Tuning a minibinder against beta-toxin Cn5

The target is beta-toxin Cn5 from Centruroides noxius: KEGYLVNKSTGCKYGCLLLGKNEGCDKECKAKNQGGSYGYCYAFGCWCEGLPESTPTYPLPNKSCS

The starting binder is: DDWALLMRLVRLAARGDSDEFVREFKRRARTNPNFRELAAQVRDPRLAEVLRRAMRRELRERGLVPDEDIDRTVDAFFELLLRVARELQ

Co-folded model of the target and the binder:
């Protein structure tokens, strides 16, 4: 599974500045609570590859970004 | 946080605080390679267009500015970003 990393408390993506390699996005993607394999910045949001199917991605089904 | 600083820059652009925008961006670009890379990407028209559309979406989805101000805010932001990118080259 891959997708935009989402903050469950806010319903928002994790923001970033650019397109491409981003150490902060990669670190968040690999965090224990996410479980992903490789993260990077795409279109001002952290994109994460290799997520468990159980890990939510943006957008959350019942929570708007606020 | 890079995102928080980016949103501060968006607000400076929306207010017309262009000198402060340029000063703050340059200050951050001295020590943060992501800001240098953003400047490099906006010099490429194809990447700038991708980033412009993405910023419009982010401002709308996050509710950061009134919908009627989004296009003007994005225009102001990318005009200043391109200006500073030329100055950093």
């Amino acid at each position: 599974k891959e997708g935009y990393l989402v903050n469950k408390s806010t319903g928002c993506k994790y923001g970033c500045l650019l397109l491409g390699k981003n150490e902060g996005c990669d670190k968040e993607c690999k965090a224990k609570n996410q479980g992903g394999s490789y993260g990077y910045c795409y279109a001002f949001g952290c994109w994460c590859e290799g997520l468990p199917e159980s890990t939510p991605t943006y957008p959350l089904p019942n929570k708007s970004c606020s | 946080d890079d995102w928080a600083l980016l949103m501060r820059l968006v607000r400076l652009a929306a207010r017309g605080d262009s000198d402060e925008f340029v000063r703050e961006f340059k200050r951050r670009a001295r020590t943060n390679p992501n800001f240098r890379e953003l400047a490099a990407q906006v010099r490429d028209p194809r990447l700038a267009e991708v980033l412009r559309r993405a910023m419009r979406r982010e401002l709308r989805e996050r509710g950061l500015v009134p919908d009627e101000d989004i296009d003007r805010t994005v225009d102001a932001f990318f005009e200043l970003l391109l200006r500073v990118a030329r100055e950093l080259q």

Every structure and binding effect described here is inferred by computation rather than observed in an experiment.

Suppose the binder takes four swaps: aspartate 2 to leucine, glutamate 37 to glutamine, valine 50 to phenylalanine and aspartate 71 to proline. The first three originals touch the target's Leu17, Leu18 and Leu19 respectively, while the fourth has no steady partner. Would that be an upgrade for binding?

No, a predicted downgrade, so the starting design remains the baseline. The variant cannot be placed reliably on the target, which leaves the cause unclear.

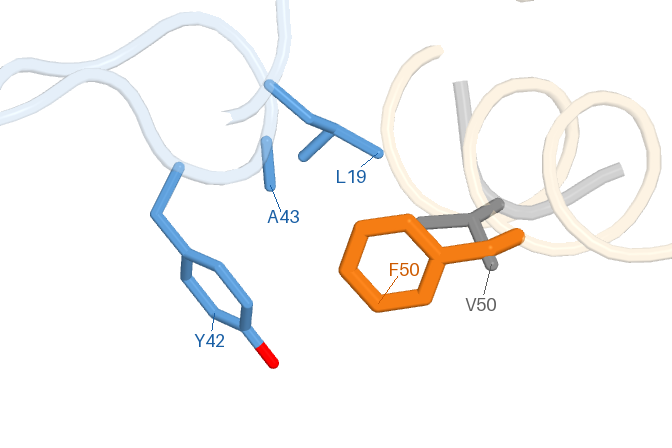
Valine 50 to phenylalanine, with the old side chain gray, the new one orange and target Leu19, Tyr42 and Ala43 blue. Dashes in these pictures mark polar contacts in a single prediction; the discussion ignores those that don't recur across predictions.

Take aspartate 2 to methionine, glutamine 41 to tryptophan, leucine 51 to tryptophan and alanine 54 to leucine. The originals cover target Leu17, Leu18, Leu19, Ala43 and Phe44, and the glutamine hydrogen-bonds to Leu19's backbone. Is this variant an upgrade or a downgrade?

A computed downgrade, with no dependable binding geometry. The added bulk may crowd the interface.

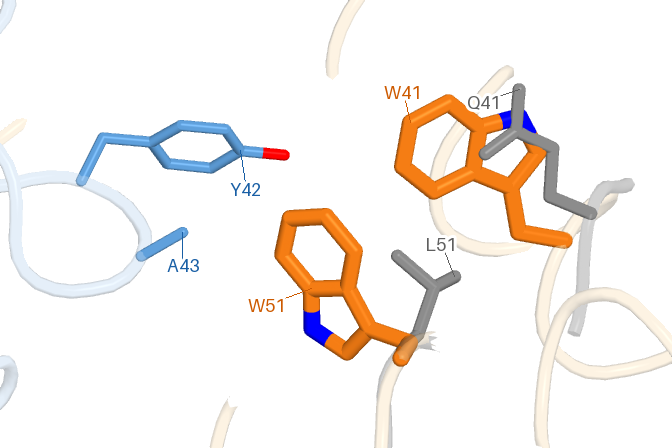
Leucine 51 and glutamine 41 to tryptophan, with target Tyr42 and Ala43 and the old binder overlaid on the new pose.

Now try aspartate 2 to leucine, phenylalanine 35 to tryptophan, leucine 38 to phenylalanine and valine 50 to phenylalanine. The first two originals rest on target Leu17, the third grazes Leu17 and Leu18, and the fourth meets Leu19. Is this favourable or unfavourable?

Favourable in the prediction, and this becomes the baseline. Binder Leu2 spans target Gly15, Cys16 and Leu17, and binder Trp35 stays on that leucine. Binder Phe38 meets target Leu17 and Phe44, while binder Phe50 adds target Tyr42 and Ala43. Broader nonpolar coverage probably helps, though no single swap can claim the credit.

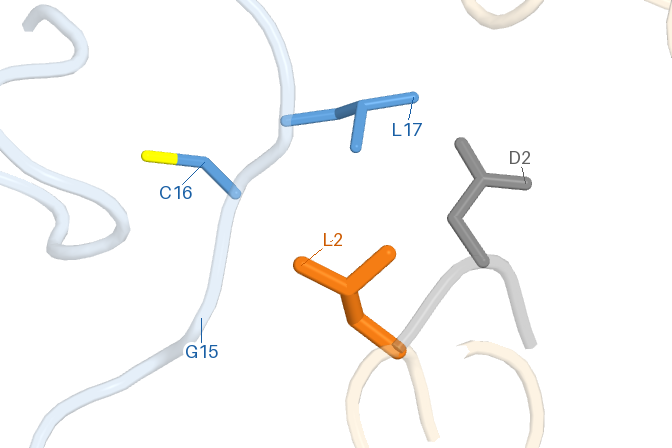
Aspartate 2 to leucine, with target Gly15, Cys16 and Leu17 and the old binder overlaid on the new pose.

Consider arginine 8 to proline, proline 33 to alanine, leucine 47 to isoleucine and arginine 53 to glutamate. The leucine brushes target Leu19, and the others make no lasting contact. Does binding go up, down or stay flat?

Up, by a large predicted margin, and all four swaps carry forward. Binder Ile47 and Gln41 now sit against target Leu19 as binder Leu51 leaves it, and binder Leu2 reaches target Phe44. The other three swapped positions still lack partners, so the contacts hardly explain a gain this large.

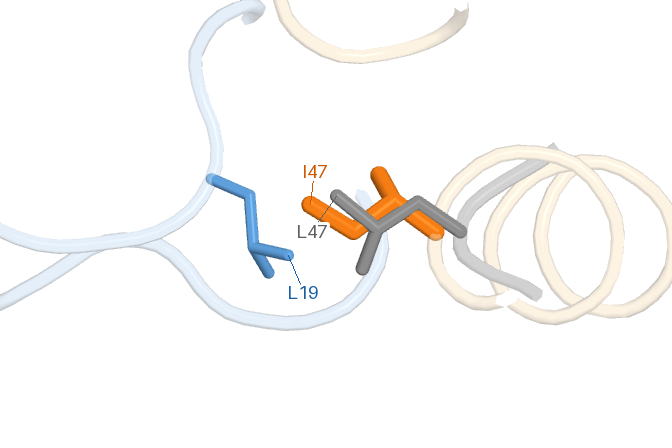
Leucine 47 to isoleucine, with target Leu19.

Change leucine 2 to glutamate, alanine 4 to aspartate, tryptophan 35 to phenylalanine and aspartate 67 to proline. The leucine covers target Gly15 through Leu17 plus Phe44, the tryptophan touches Leu17, and the others have no steady partners. Does this leave binding intact?

No, it severely impairs predicted binding. Binder Glu2 hydrogen-bonds to target Gly15, Leu17 and Asn22 but lacks the Phe44 contact, and binder Phe50 loses target Leu19. The new bonds may not repay the cost of stripping water from a charge beside nonpolar residues.

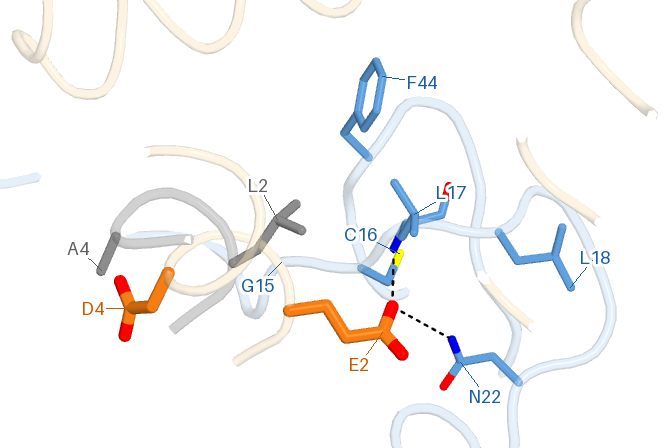
Leucine 2 to glutamate and alanine 4 to aspartate, with target Gly15 through Leu18, Asn22 and Phe44.

Suppose we swap glutamate 37 to methionine, phenylalanine 38 to tyrosine, phenylalanine 50 to methionine and glutamate 58 to tyrosine. The first three originals cover target Leu17 through Leu19 and Tyr42 through Phe44, and the last forms a salt bridge with target Lys13. Would that be an upgrade?

No, a large predicted downgrade, without a trustworthy pose. Removing the lysine's charge partner or pushing a hydroxyl into a greasy patch could be responsible.

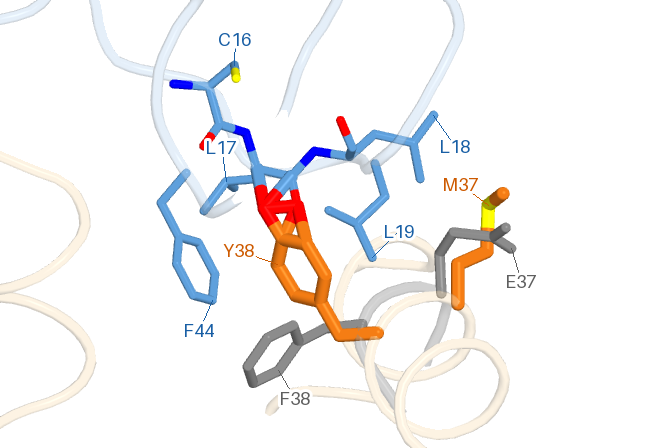
Phenylalanine 38 to tyrosine and glutamate 37 to methionine, with target Cys16 through Leu19 and Phe44 and the old binder overlaid on the new pose.

Take leucine 2 to threonine and asparagine 34 to methionine, beside target Leu17 and Leu18 respectively, along with glutamate 61 to tryptophan and arginine 62 to methionine. Those two charged residues hold target Lys13 and reach Tyr58 and Cys65. Is this variant an upgrade or a downgrade?

A modelled downgrade. Binder Thr2 hydrogen-bonds to the backbone of target Cys16, and binder Met34 meets both leucines. However, binder Trp61 only skims target Tyr58 and binder Met62 has no steady partner, so the lost polar contacts may outweigh the gains.

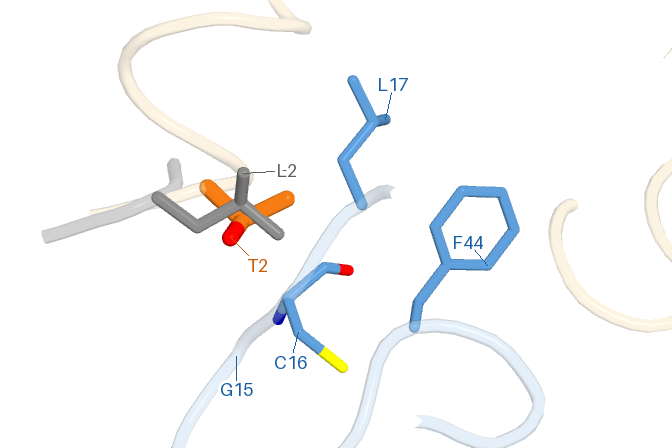
Leucine 2 to threonine, with target Gly15, Cys16, Leu17 and Phe44.

Try leucine 2 to glutamine, glutamate 37 to valine, phenylalanine 38 to methionine and leucine 51 to isoleucine. The glutamate lies against target Leu18, and the other three all touch target Phe44. Is this favourable or unfavourable?

Strongly unfavourable, as computed. No reliable complex emerges, perhaps because three neighbours of that target ring change at once.

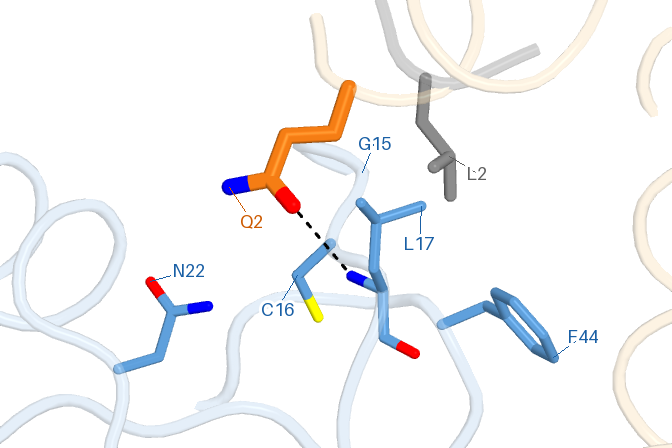
Leucine 2 to glutamine, with target Gly15 through Leu17, Asn22 and Phe44.

Swap leucine 2 to valine and phenylalanine 50 to methionine. The leucine spans target Gly15 through Leu17 plus Phe44, and the phenylalanine meets target Leu19, Tyr42 and Ala43. Is binding up, down or flat?

Up in the prediction, making this the baseline. Binder Val2 gives up target Phe44 and binder Met50 gives up target Tyr42. In exchange, binder Leu6 gains target Leu17 and Phe44, and binder Leu51 regains target Leu19. Slimmer side chains may let their neighbours settle closer.

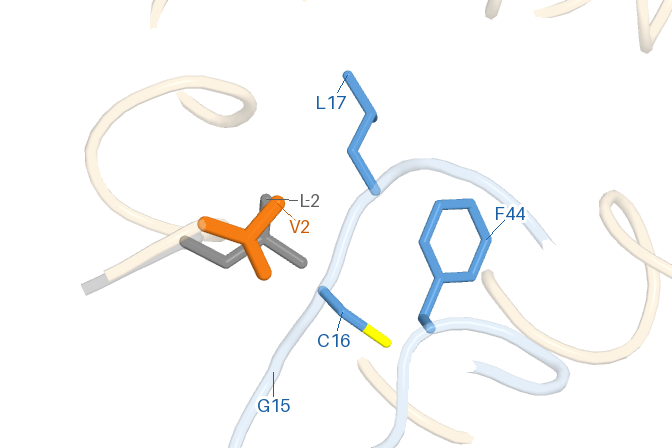
Leucine 2 to valine, with target Gly15, Cys16, Leu17 and Phe44.

Now change glutamate 37 to alanine and methionine 50 back to phenylalanine. The glutamate touches target Leu18, and the methionine touches Leu19 and Ala43. Does this leave binding intact?

No, it impairs predicted binding. The alanine keeps its contact and the ring recovers target Tyr42, but binder Ile47 and Leu51 both lose target Leu19. Enclosing that leucine may matter more than reaching the tyrosine.

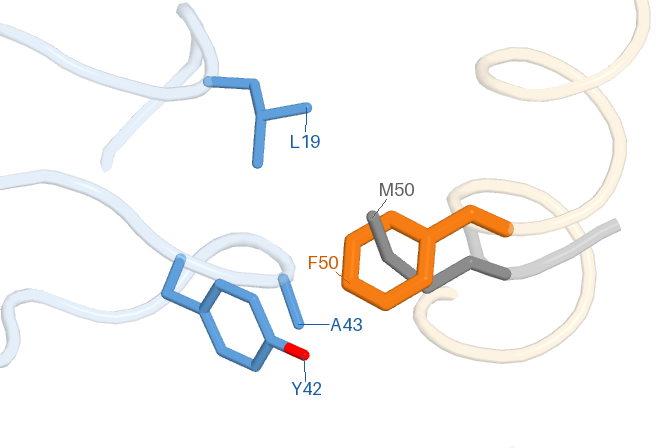
Methionine 50 to phenylalanine, with target Leu19, Tyr42 and Ala43.

Suppose we swap glutamate 61 to methionine and arginine 62 to valine, both in the fourth helix. The glutamate forms a salt bridge with target Lys13 and hydrogen-bonds to Tyr58. The arginine hydrogen-bonds to that lysine's backbone and touches target Cys65. Would that be an upgrade?

No, a computed downgrade. Binder Met61 still leans on target Tyr58 and binder Val62 just grazes target Cys65, but the pair's polar bonds vanish. With nothing else swapped, this suggests that those bonds contribute.

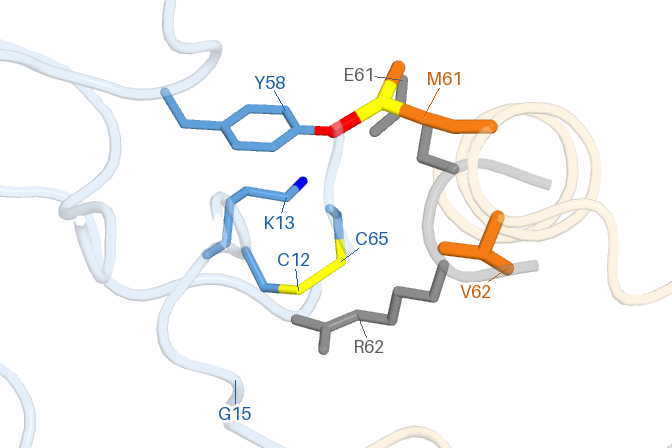
Glutamate 61 to methionine and arginine 62 to valine, with target Cys12, Lys13, Gly15, Tyr58 and Cys65.

Consider phenylalanine 38 to tryptophan, glutamine 41 to aspartate, isoleucine 47 to serine and leucine 51 to tryptophan. The phenylalanine contacts target Leu17, Leu18 and Phe44, while the other three surround Leu19. Is this variant an upgrade or a downgrade?

A steep predicted downgrade. Both tryptophans keep their predecessors' partners, but binder Asp41 loses the backbone hydrogen bond to target Leu19, and binder Ser47 falls out of contact. A looser hold on that leucine is a plausible cause.

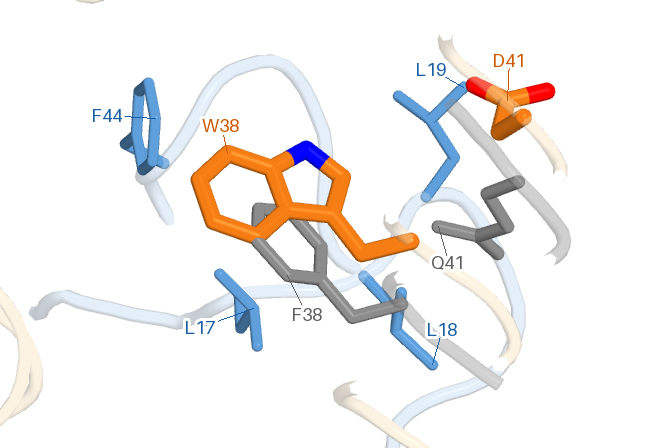
Phenylalanine 38 to tryptophan and glutamine 41 to aspartate, with target Leu17 through Leu19 and Phe44.

Try tryptophan 3 to leucine, tryptophan 35 to valine, glutamate 61 to valine and arginine 62 to leucine. The tryptophans rest on target Phe44 and Leu17 respectively, and the charged pair holds target Lys13. Is this favourable or unfavourable?

Highly unfavourable, as modelled. Binder Leu3 and Val35 make no steady contact, and the pair's bonds to the lysine disappear. Shorter side chains and missing polar groups probably both cost something.

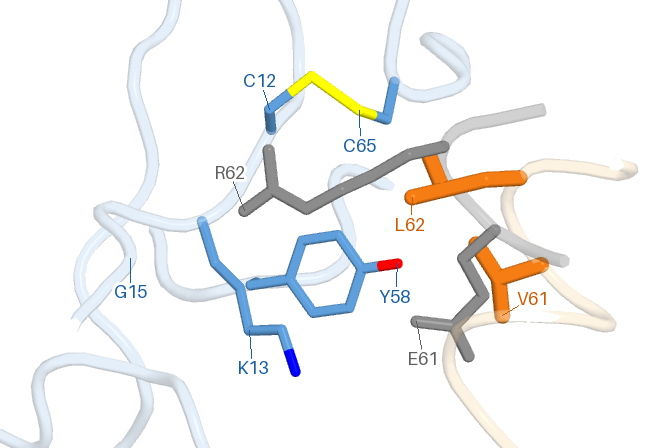
Arginine 62 to leucine and glutamate 61 to valine, with target Cys12, Lys13, Gly15, Tyr58 and Cys65.

Swap tryptophan 35 to phenylalanine and leucine 51 to phenylalanine. The tryptophan touches target Leu17, and the leucine bridges target Leu19 and Phe44. Is binding up, down or flat?

Flat in the prediction, so the baseline stays. Binder Phe35 loses its contact, and binder Phe51 keeps only target Phe44. The two lost contacts appear dispensable in this combination.

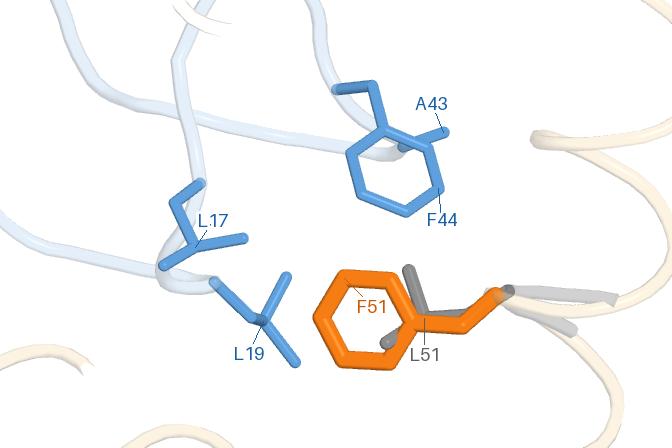
Leucine 51 to phenylalanine, with target Leu17, Leu19, Ala43 and Phe44.

Change valine 2 to phenylalanine and glutamate 37 to phenylalanine. The valine lies along target Gly15 through Leu17, and the glutamate against Leu18. Does this leave binding intact?

No, it sharply impairs computed binding. Both rings keep those contacts, and binder Phe2 adds target Phe44, but binder Leu6 loses target Leu17 and Phe44. A large ring may displace a useful neighbour.

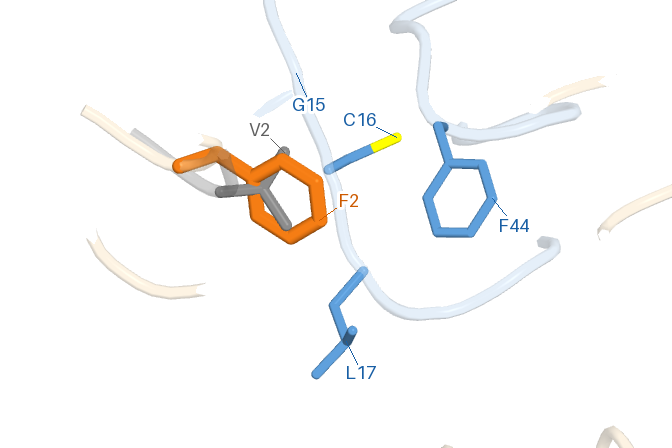
Valine 2 to phenylalanine, with target Gly15, Cys16, Leu17 and Phe44.

Suppose we swap glutamate 37 to tryptophan, glutamine 41 to leucine, alanine 54 to isoleucine and arginine 62 to methionine. The glutamate touches target Leu18, and the alanine sits against Ala43 and Phe44. The glutamine and arginine hydrogen-bond to the target's backbone at Leu19 and Lys13. Would that be an upgrade?

No, a large predicted downgrade, with no convincing placement on the target. Adding bulk while removing two hydrogen-bonding side chains may spoil the fit.

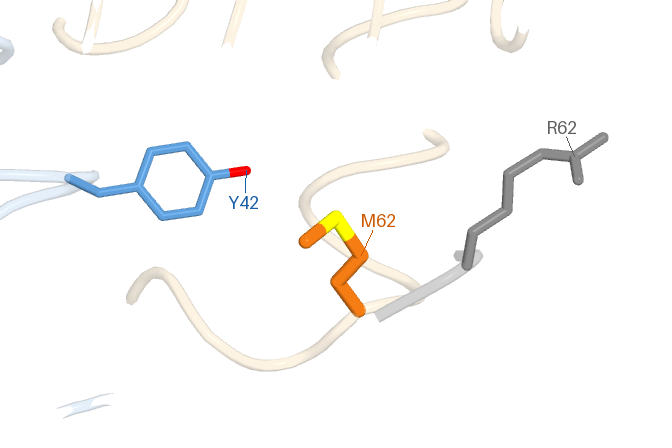
Arginine 62 to methionine, with target Tyr42 and the old binder overlaid on the new pose.

The best design carries Val2, Pro8, Ala33, Trp35, Phe38, Ile47, Met50 and Glu53. Its interface is confidently modelled, and it is predicted to bind far better than the start.

Its sequence is: DVWALLMPLVRLAARGDSDEFVREFKRRARTNANWREFAAQVRDPRIAEMLREAMRRELRERGLVPDEDIDRTVDAFFELLLRVARELQ

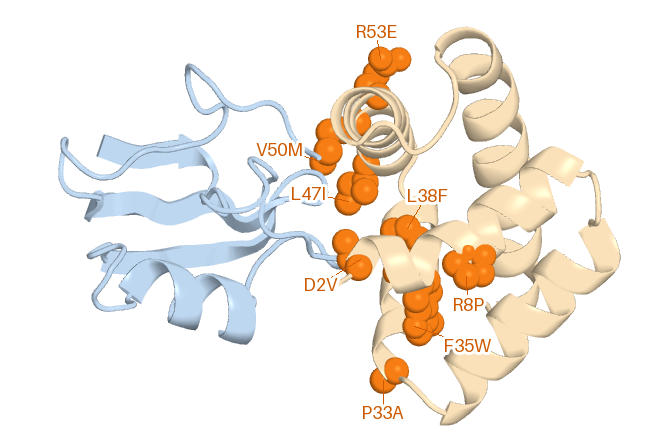
The final complex, with the target pale blue, the binder pale orange and side chains that differ from the start as orange spheres.

The predictions favour a snug nonpolar cover over the target's Leu17, Leu18, Leu19, Ala43 and Phe44. On the binder, that means a compact valine at 2 beside Trp3 and Leu6, phenylalanine at 38, and Ile47, Met50, Leu51, Ala54 and Met55 along the fourth helix. They also favour keeping polar anchors: binder Gln41 for the backbone of target Leu19, and binder Glu58, Glu61 and Arg62 around target Lys13.

Because the swaps come in groups, advice on any single position is tentative. With that limit, the predictions argue against a polar or aromatic residue at binder position 2, tryptophan at 51, extra bulk at 54, replacing binder Glu37, and trading the polar anchors for greasy side chains.